# A nanobody against FliW, variant by variant

The starting design was a nanobody directed at FliW, a flagellar assembly factor from Carboxydothermus hydrogenoformans. All structures and outcomes here were predicted rather than measured, and real binding may differ.

Target sequence: MFILRLFSPAFGEIEADESQIFSFPEGLPGFSHLKKFLLIRHRDNSPFFFLIAIDEPEIYFILIEPSRLLADYHVELSCEQQGLLHLSEETPVLSLNIVRIPPEAKEMIINLKAPVVFNLQEKIARQIILDADYPVRYPIPLSKVKEKADAGTK

Starting nanobody: EVQLVESGGGVVQPGGSLRLSCAASGFTISSYGMAWYRQAAGIERELIASILTRIFTYYVDSVKGRFTISRDNSENTMYLQMNSLRAEDTGLYYCARHEPGTAKPDYWGQGTLVTVSS

Predicted starting complex, target first:
């Protein structure tokens, strides 16, 4: 078992194991040079995750599991997209969406058009643009989550 | 021009309380992530608290339960309420602003000194 120790100006000292590290072959928009990210859940019952750049840990993204809030949201990947993620029918997959929450904002904005899809077996991930007609900017009140946030260890 | 000015430091006995202020000018504090750092003599600057969004804050373990970060948007000011102060809390306290979209500090104040001594 490998334990990664990482300092982030957002989250302080983080200890994580190798299973939480994902390779992003094309990075993320605006950060194509960042190829490795740490994925951590905010806490056990939170729909939020943090995706933290290992080489530049001041750079992070807030992700949400949309099934906790949006029952009708479905991620359907094309054959080409499945190939880029090395997916077969038995491959465990996690799909999360980037959110933006400005300081003191009462709403969060979810990018439903472009989820981040994780191959949990091979530890690769990509942001995928869906063919379905989903909005890039979908606002949801933070009150729907009703959650006290602590960005430290959980 | 972006400026951060800390105030509220001073000398206090162990167990006492202080409230530090970080007055911001040149930007709207509610649009940015913000943090408090402290630096004891001979030691590198240590992140002690940050506020990223309305629902996500961070505190280093040594201050959890004793310190509270907050902001007042009408005064464009961030605060650090420090209770149950200990000798090891002595140091120079800096506020910092994060770059938009990251937690990278891009502007710093000059610091305010806190001395906890009997």
């Amino acid at each position: 078992m490998f334990i990664l120790r990482l300092f982030s100006p957002a989250f302080g000292e983080i200890e994580a194991d190798e299973s939480q590290i994902f390779s992003f072959p094309e990075g993320l928009p605006g950060f194509s040079h960042l190829k490795k990210f740490l994925l951590i859940r905010h806490r056990d019952n939170s729909p939020f995750f943090f995706l933290i750049a290992i080489d530049e840990p001041e750079i992070y993204f807030i992700l949400i599991e949309p099934s906790r809030l949006l029952a009708d949201y479905h991620v359907e990947l094309s054959c080409e997209q499945q190939g880029l993620l090395h997916l077969s029918e038995e491959t465990p997959v996690l799909s999360l969406n980037i959110v933006r929450i400005p300081p003191e904002a009462k709403e969060m904005i979810i990018n439903l058009k472009a989820p981040v899809v994780f191959n949990l077996q091979e530890k690769i991930a990509r942001q995928i643009i869906l063919d379905a007609d989903y909005p890039v900017r979908y606002p949801i009140p933070l009150s729907k989550v009703k959650e006290k946030a602590d960005a430290g260890t959980k | 021009e972006v400026q951060l000015v800390e105030s509220g430091g001073g000398v206090v006995q162990p167990g006492g309380s202080l409230r530090l202020s970080c007055a911001a000018s040149g930007f709207t504090i509610s649009s940015y992530g913000m943090a408090w750092y402290r630096q004891a003599a001979g030691i590198e600057r240590e992140l002690i608290a940050s506020i990223l969004t309305r629902i996500f804050t961070y505190y280093v373990d040594s201050v959890k339960g004793r310190f509270t970060i907050s902001r007042d948007n009408s005064e464009n000011t961030m605060y650090l309420q420090m209770n149950s102060l200990r000798a090891e809390d002595t140091g120079l306290y800096y506020c910092a602003r994060h770059e938009p979209g990251t937690a990278k500090p891009d502007y710093w104040g000059q610091g305010t000194l806190v001395t906890v001594s009997s």

Numbering is sequential along each chain, not by an antibody scheme, and all substitutions are in the nanobody.

The nanobody sat mainly on its CDR2 loop, whose Phe56 lay against FliW's His42, Phe48, Phe50 and Ile62. In CDR3, Ala103 touched target Pro9, Ala10 and Tyr60 and formed a backbone-to-backbone hydrogen bond with target Glu58. Framework Arg71 made a salt bridge with target Glu104. Each variant was compared with its parent, the best design up to that point.

## 1. Ser31Arg, Tyr58Ile, His98Phe and Thr102Ser

Together, Ser31Arg, Tyr58Ile, His98Phe and Thr102Ser were predicted to boost binding, and this variant became the parent. Arg31 added a salt bridge to target Glu104. Ile58 kept the tyrosine's contact with target Phe11 and traded Gly12 for Phe50. Phe98 rested on target Ala10, where histidine had only grazed Pro9, while Ser102 loosened contact with target Glu58 and Ile59. Better nonpolar packing may have helped, but no single substitution could be credited.

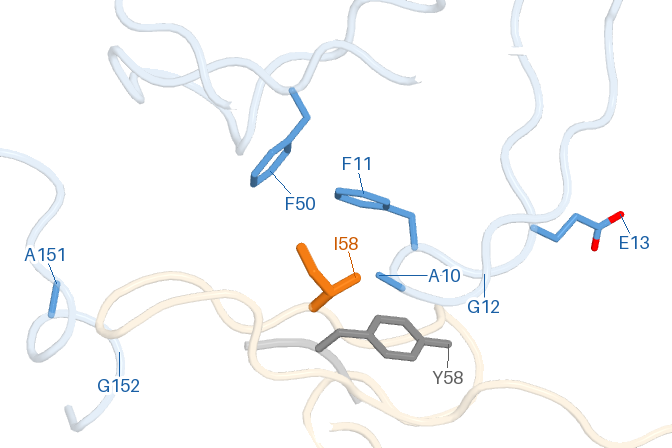
Tyr58Ile near target Phe11, Gly12 and Phe50, with the old side chain gray, the new one orange and target residues blue. Only one of the repeated predictions is pictured each time, with dashes for its possible hydrogen bonds; the description keeps to bonds found in a majority of the models.

## 2. Ala103Gly

Ala103Gly ranked about level with the parent and was not kept. Glycine gave up alanine's packing against target Ala10, Glu58 and Tyr60 but preserved the backbone hydrogen bond to Glu58, suggesting that the methyl group was dispensable.

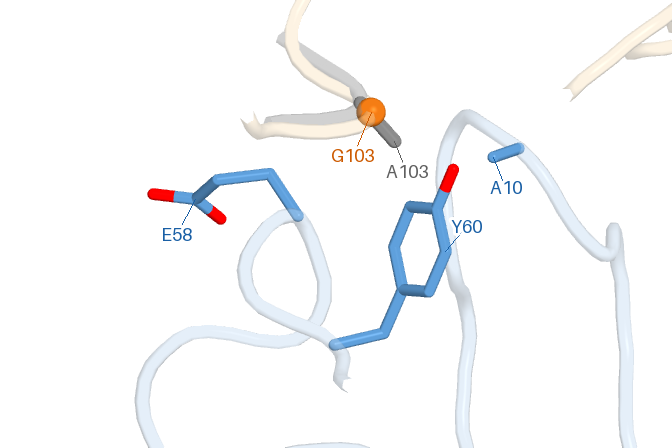
Ala103Gly beside target Ala10, Glu58 and Tyr60.

## 3. Thr53Asn

The predicted effect of Thr53Asn was neutral, so the parent stayed. Threonine had only brushed target Ile62 and Ile101; asparagine settled against both and hydrogen-bonded to target Tyr60. Losses nearby, where the nanobody's Leu52 and Ile55 left target Phe50 and Phe48 respectively, may have offset the gain.

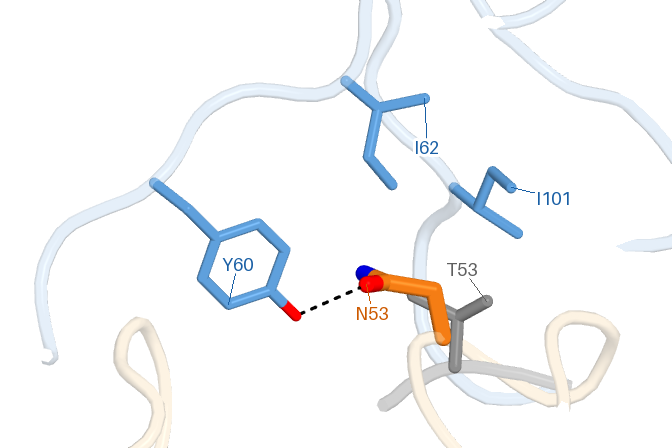
Thr53Asn with target Tyr60, Ile62 and Ile101.

## 4. Ile29Leu, Gly33Asp, Thr53Asn and Ala103Gly

The variant combining Ile29Leu, Gly33Asp, Thr53Asn and Ala103Gly ranked lower and was dropped. The nanobody shifted on FliW. Asn53 again bonded to target Tyr60, but Gly103 lost its hydrogen bond to target Glu58, as did framework Tyr37 to target Pro9. Nanobody positions 29 and 33 had no steady contact before or after, so any harm from them was presumably indirect.

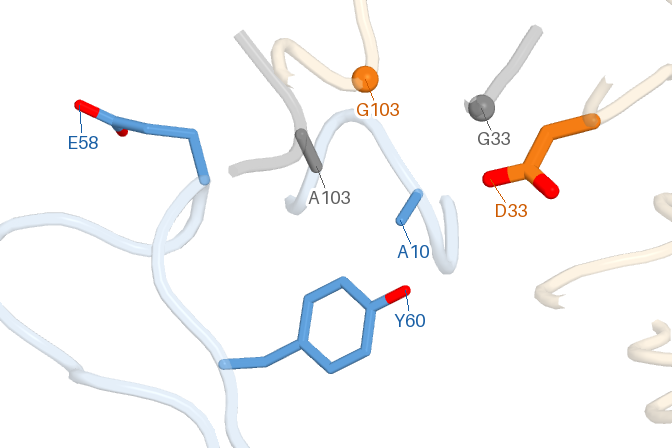
Ala103Gly and Gly33Asp, shown with target Ala10, Glu58 and Tyr60.

## 5. Ser30Arg and Phe56Met

Ser30Arg with Phe56Met was predicted to diminish binding, and neither was retained. Arg30 replaced a glancing contact with a salt bridge to target Glu104 and a hydrogen bond to the backbone of target Pro103. Met56 touched the same target residues as phenylalanine: His42, Phe48, Phe50 and Ile62. A flexible chain may suit this aromatic patch less well than a ring, though the two substitutions were never separated.

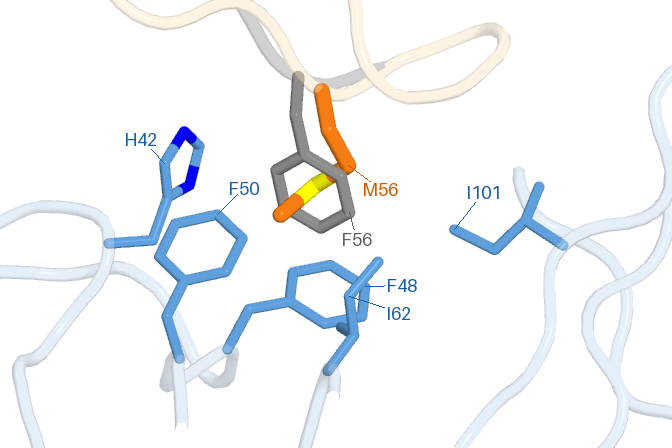
Phe56Met among target His42, Phe48, Phe50 and Ile62.

## 6. Ala103Leu

Ala103Leu ranked far lower than the parent and was discarded. Leucine retained alanine's contacts, including the backbone bond to target Glu58, and added target Pro9 and Phe11. However, the nanobody's Leu52 and Ile58 both left target Phe50. The larger side chain may have crowded a tight site, since the contacts alone did not explain so large a drop.

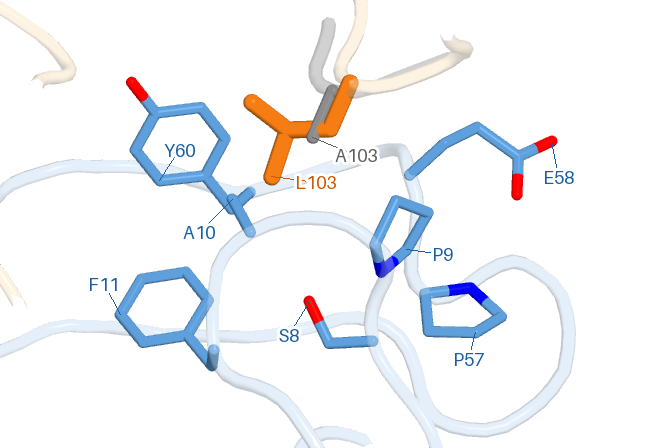
Ala103Leu with target Pro9, Ala10, Phe11, Glu58 and Tyr60.

## 7. Arg31Ser

The reversion Arg31Ser left predicted binding about unchanged, and the parent kept its arginine. Serine still lay against target Pro103 but lost the salt bridge to target Glu104. That bridge therefore seemed unnecessary for the gain in variant 1, perhaps because water competes well for charged groups.

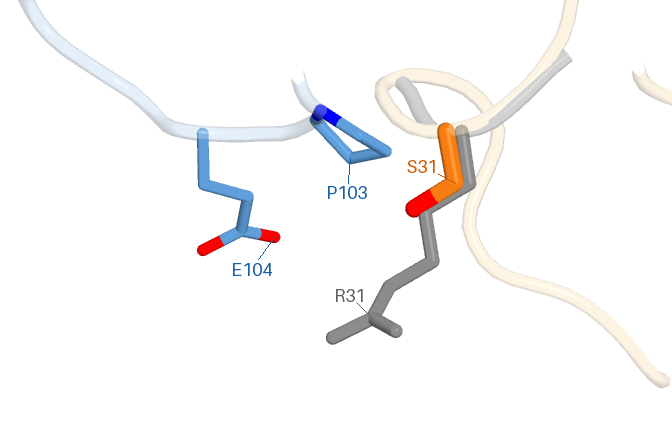
Arg31Ser beside target Pro103 and Glu104.

## 8. Arg54Met

Arg54Met made little difference to the ranking and was not adopted. Arginine's hydrogen bond to the backbone of target Ala105 gave way to methionine resting against target Glu104. This FliW loop apparently did not require a positive charge here.

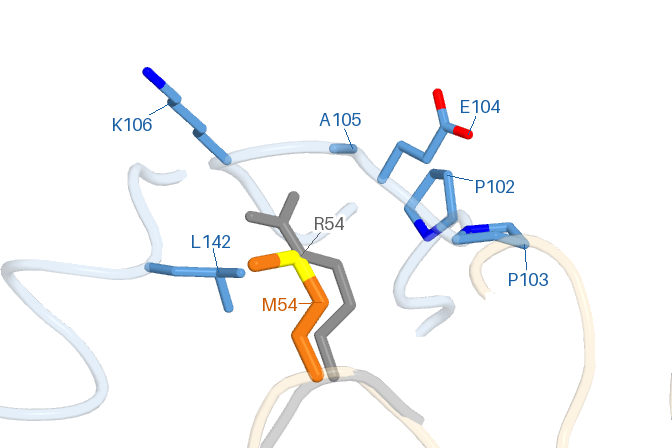
Arg54Met along the target loop from Pro102 to Lys106.

## 9. Ser102Tyr

For Ser102Tyr the predicted effect was negative, so serine stayed. Serine had skimmed target Glu58, Ile59 and Tyr60, whereas tyrosine leaned on Ile59. CDR2 gained some contacts and lost others, but similar exchanges occurred in neutral variants, leaving the decline without a clear explanation.

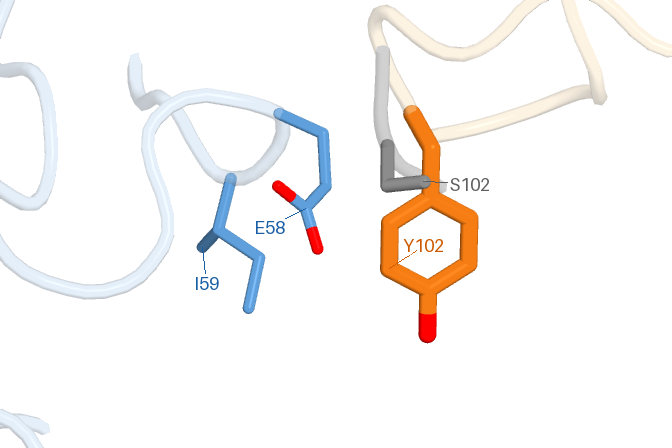
Ser102Tyr next to target Glu58 and Ile59.

## 10. Thr53Asn and Ala103Gly

Paired, Thr53Asn and Ala103Gly ranked about the same as the parent, which remained in place. Asn53 gained its bond to target Tyr60, and Gly103 shed packing but held its backbone bond to target Glu58. This pointed to the CDR1 substitutions as the likelier problem in variant 4.

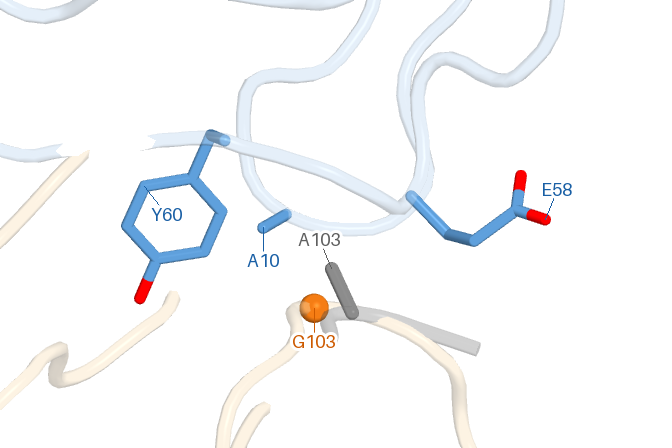
Ala103Gly facing target Ala10, Glu58 and Tyr60.

## 11. Met34Leu and Thr53Asn

Met34Leu with Thr53Asn had a positive predicted effect, and both passed into the new parent. Asn53 replaced threonine's faint contacts with a hydrogen bond to target Tyr60 and packing against target Ile62. Nanobody residue 34 had no steady contact with FliW in either form. Because Thr53Asn alone had been neutral, Leu34 appeared to matter, alone or in concert with it. This position usually faces the nanobody core, so it may have adjusted how the loops were supported.

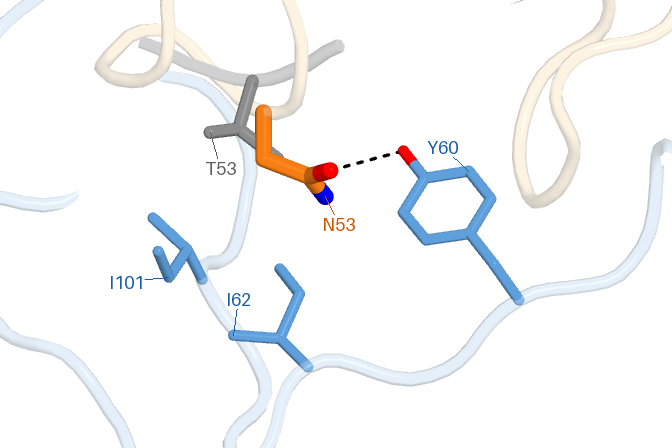
Thr53Asn near target Tyr60, Ile62 and Ile101.

## 12. Ile29Leu and Gly33Asp

On the new parent, Ile29Leu and Gly33Asp were predicted to diminish binding and were set aside. Neither position engaged FliW before or after, yet framework Tyr37 and Leu47 both lost their hold on target Pro9, partly echoing variant 4. Replacing glycine with a charged residue may have distorted CDR1, although Ile29Leu could also have been responsible.

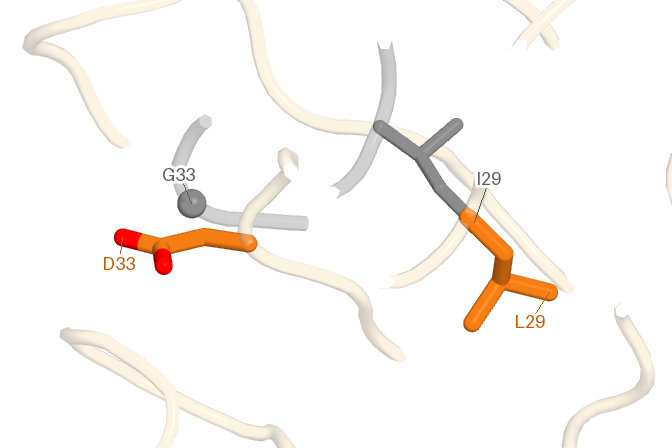
Ile29Leu and Gly33Asp, with no target residue close enough to be drawn.

## 13. Asn53Met

Asn53Met ranked higher, giving a new parent. Methionine gave up the hydrogen bond to target Tyr60, kept target Ile62 and reached target Arg100 and Ile101. Nearby, the nanobody's Phe56 exchanged target Ile101 for Met108, and the backbone of its Thr57 bonded to target His42. A longer, nonpolar side chain probably filled this largely hydrophobic site better than threonine or asparagine had.

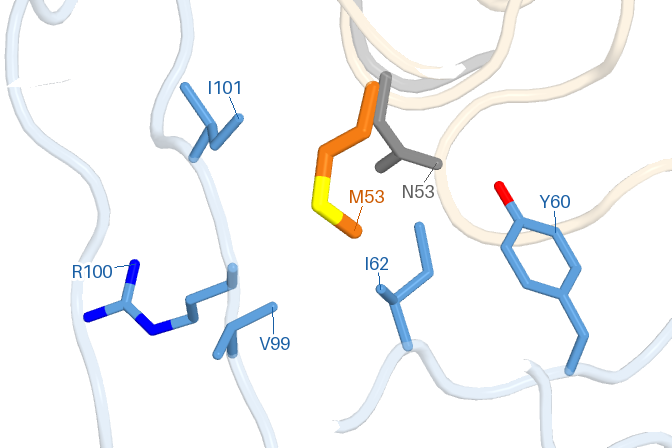
Asn53Met among target Tyr60, Ile62, Arg100 and Ile101.

## 14. Ala103Lys and Pro105Val

The predicted effect of Ala103Lys with Pro105Val was strongly negative, and the parent stood. Lys103 still touched target Glu58 and Tyr60, but lost target Ala10 and the backbone bond to Glu58 without forming a salt bridge. Val105 lost proline's contact with target Pro9. Excess bulk at nanobody position 103 would fit the leucine result, but removing a rigid proline may also have loosened CDR3.

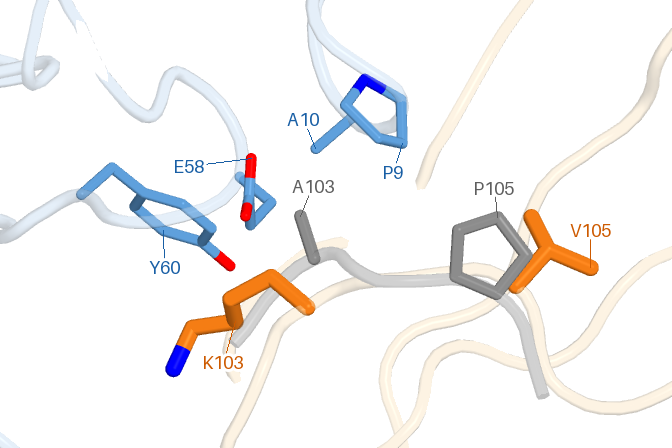
Ala103Lys and Pro105Val with target Pro9, Ala10, Glu58 and Tyr60.

## The final design and what FliW favored

Variant 13 was the best overall, ranking far higher than the start with a confidently predicted interface. It carried Ser31Arg, Met34Leu, Thr53Met, Tyr58Ile, His98Phe and Thr102Ser.

Final nanobody: EVQLVESGGGVVQPGGSLRLSCAASGFTISRYGLAWYRQAAGIERELIASILMRIFTIYVDSVKGRFTISRDNSENTMYLQMNSLRAEDTGLYYCARFEPGSAKPDYWGQGTLVTVSS

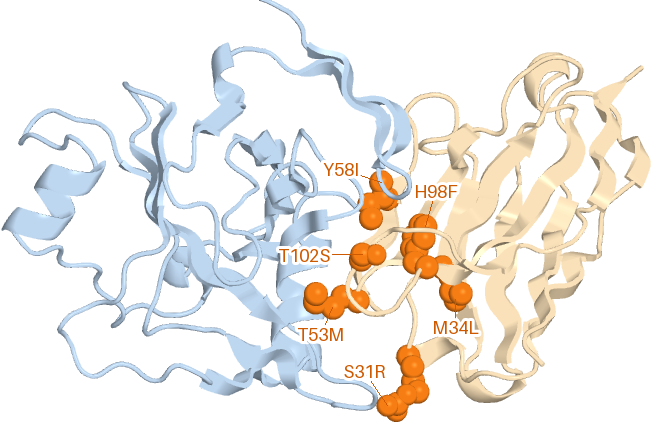
The final complex, with FliW pale blue, the nanobody pale orange and side chains that differ from the start as orange spheres.

The predictions favored a hydrophobic CDR2 against FliW's strands: Met53 at target Ile62 and Ile101, Phe56 at target Phe48 and Phe50, and Leu52 and Ile58 at target Phe11. Of these, only methionine was supported by a single substitution. Around target Pro9 and Ala10, the nanobody's Leu47, Phe98 and Pro105 supplied packing, while its Tyr37 and Ser50 hydrogen-bonded to the target backbone. Away from the interface, nanobody Leu34 appeared helpful.

In CDR3, the predictions favored small residues: serine over tyrosine at 102, and alanine or glycine at 103 with the backbone bond to target Glu58 intact. Either arginine facing the loop around target Glu104, at nanobody position 31 or 54, could be replaced at little predicted cost. The predictions argued against bulk at 103 above all, and also against Ile29Leu with Gly33Asp and Ser30Arg with Phe56Met.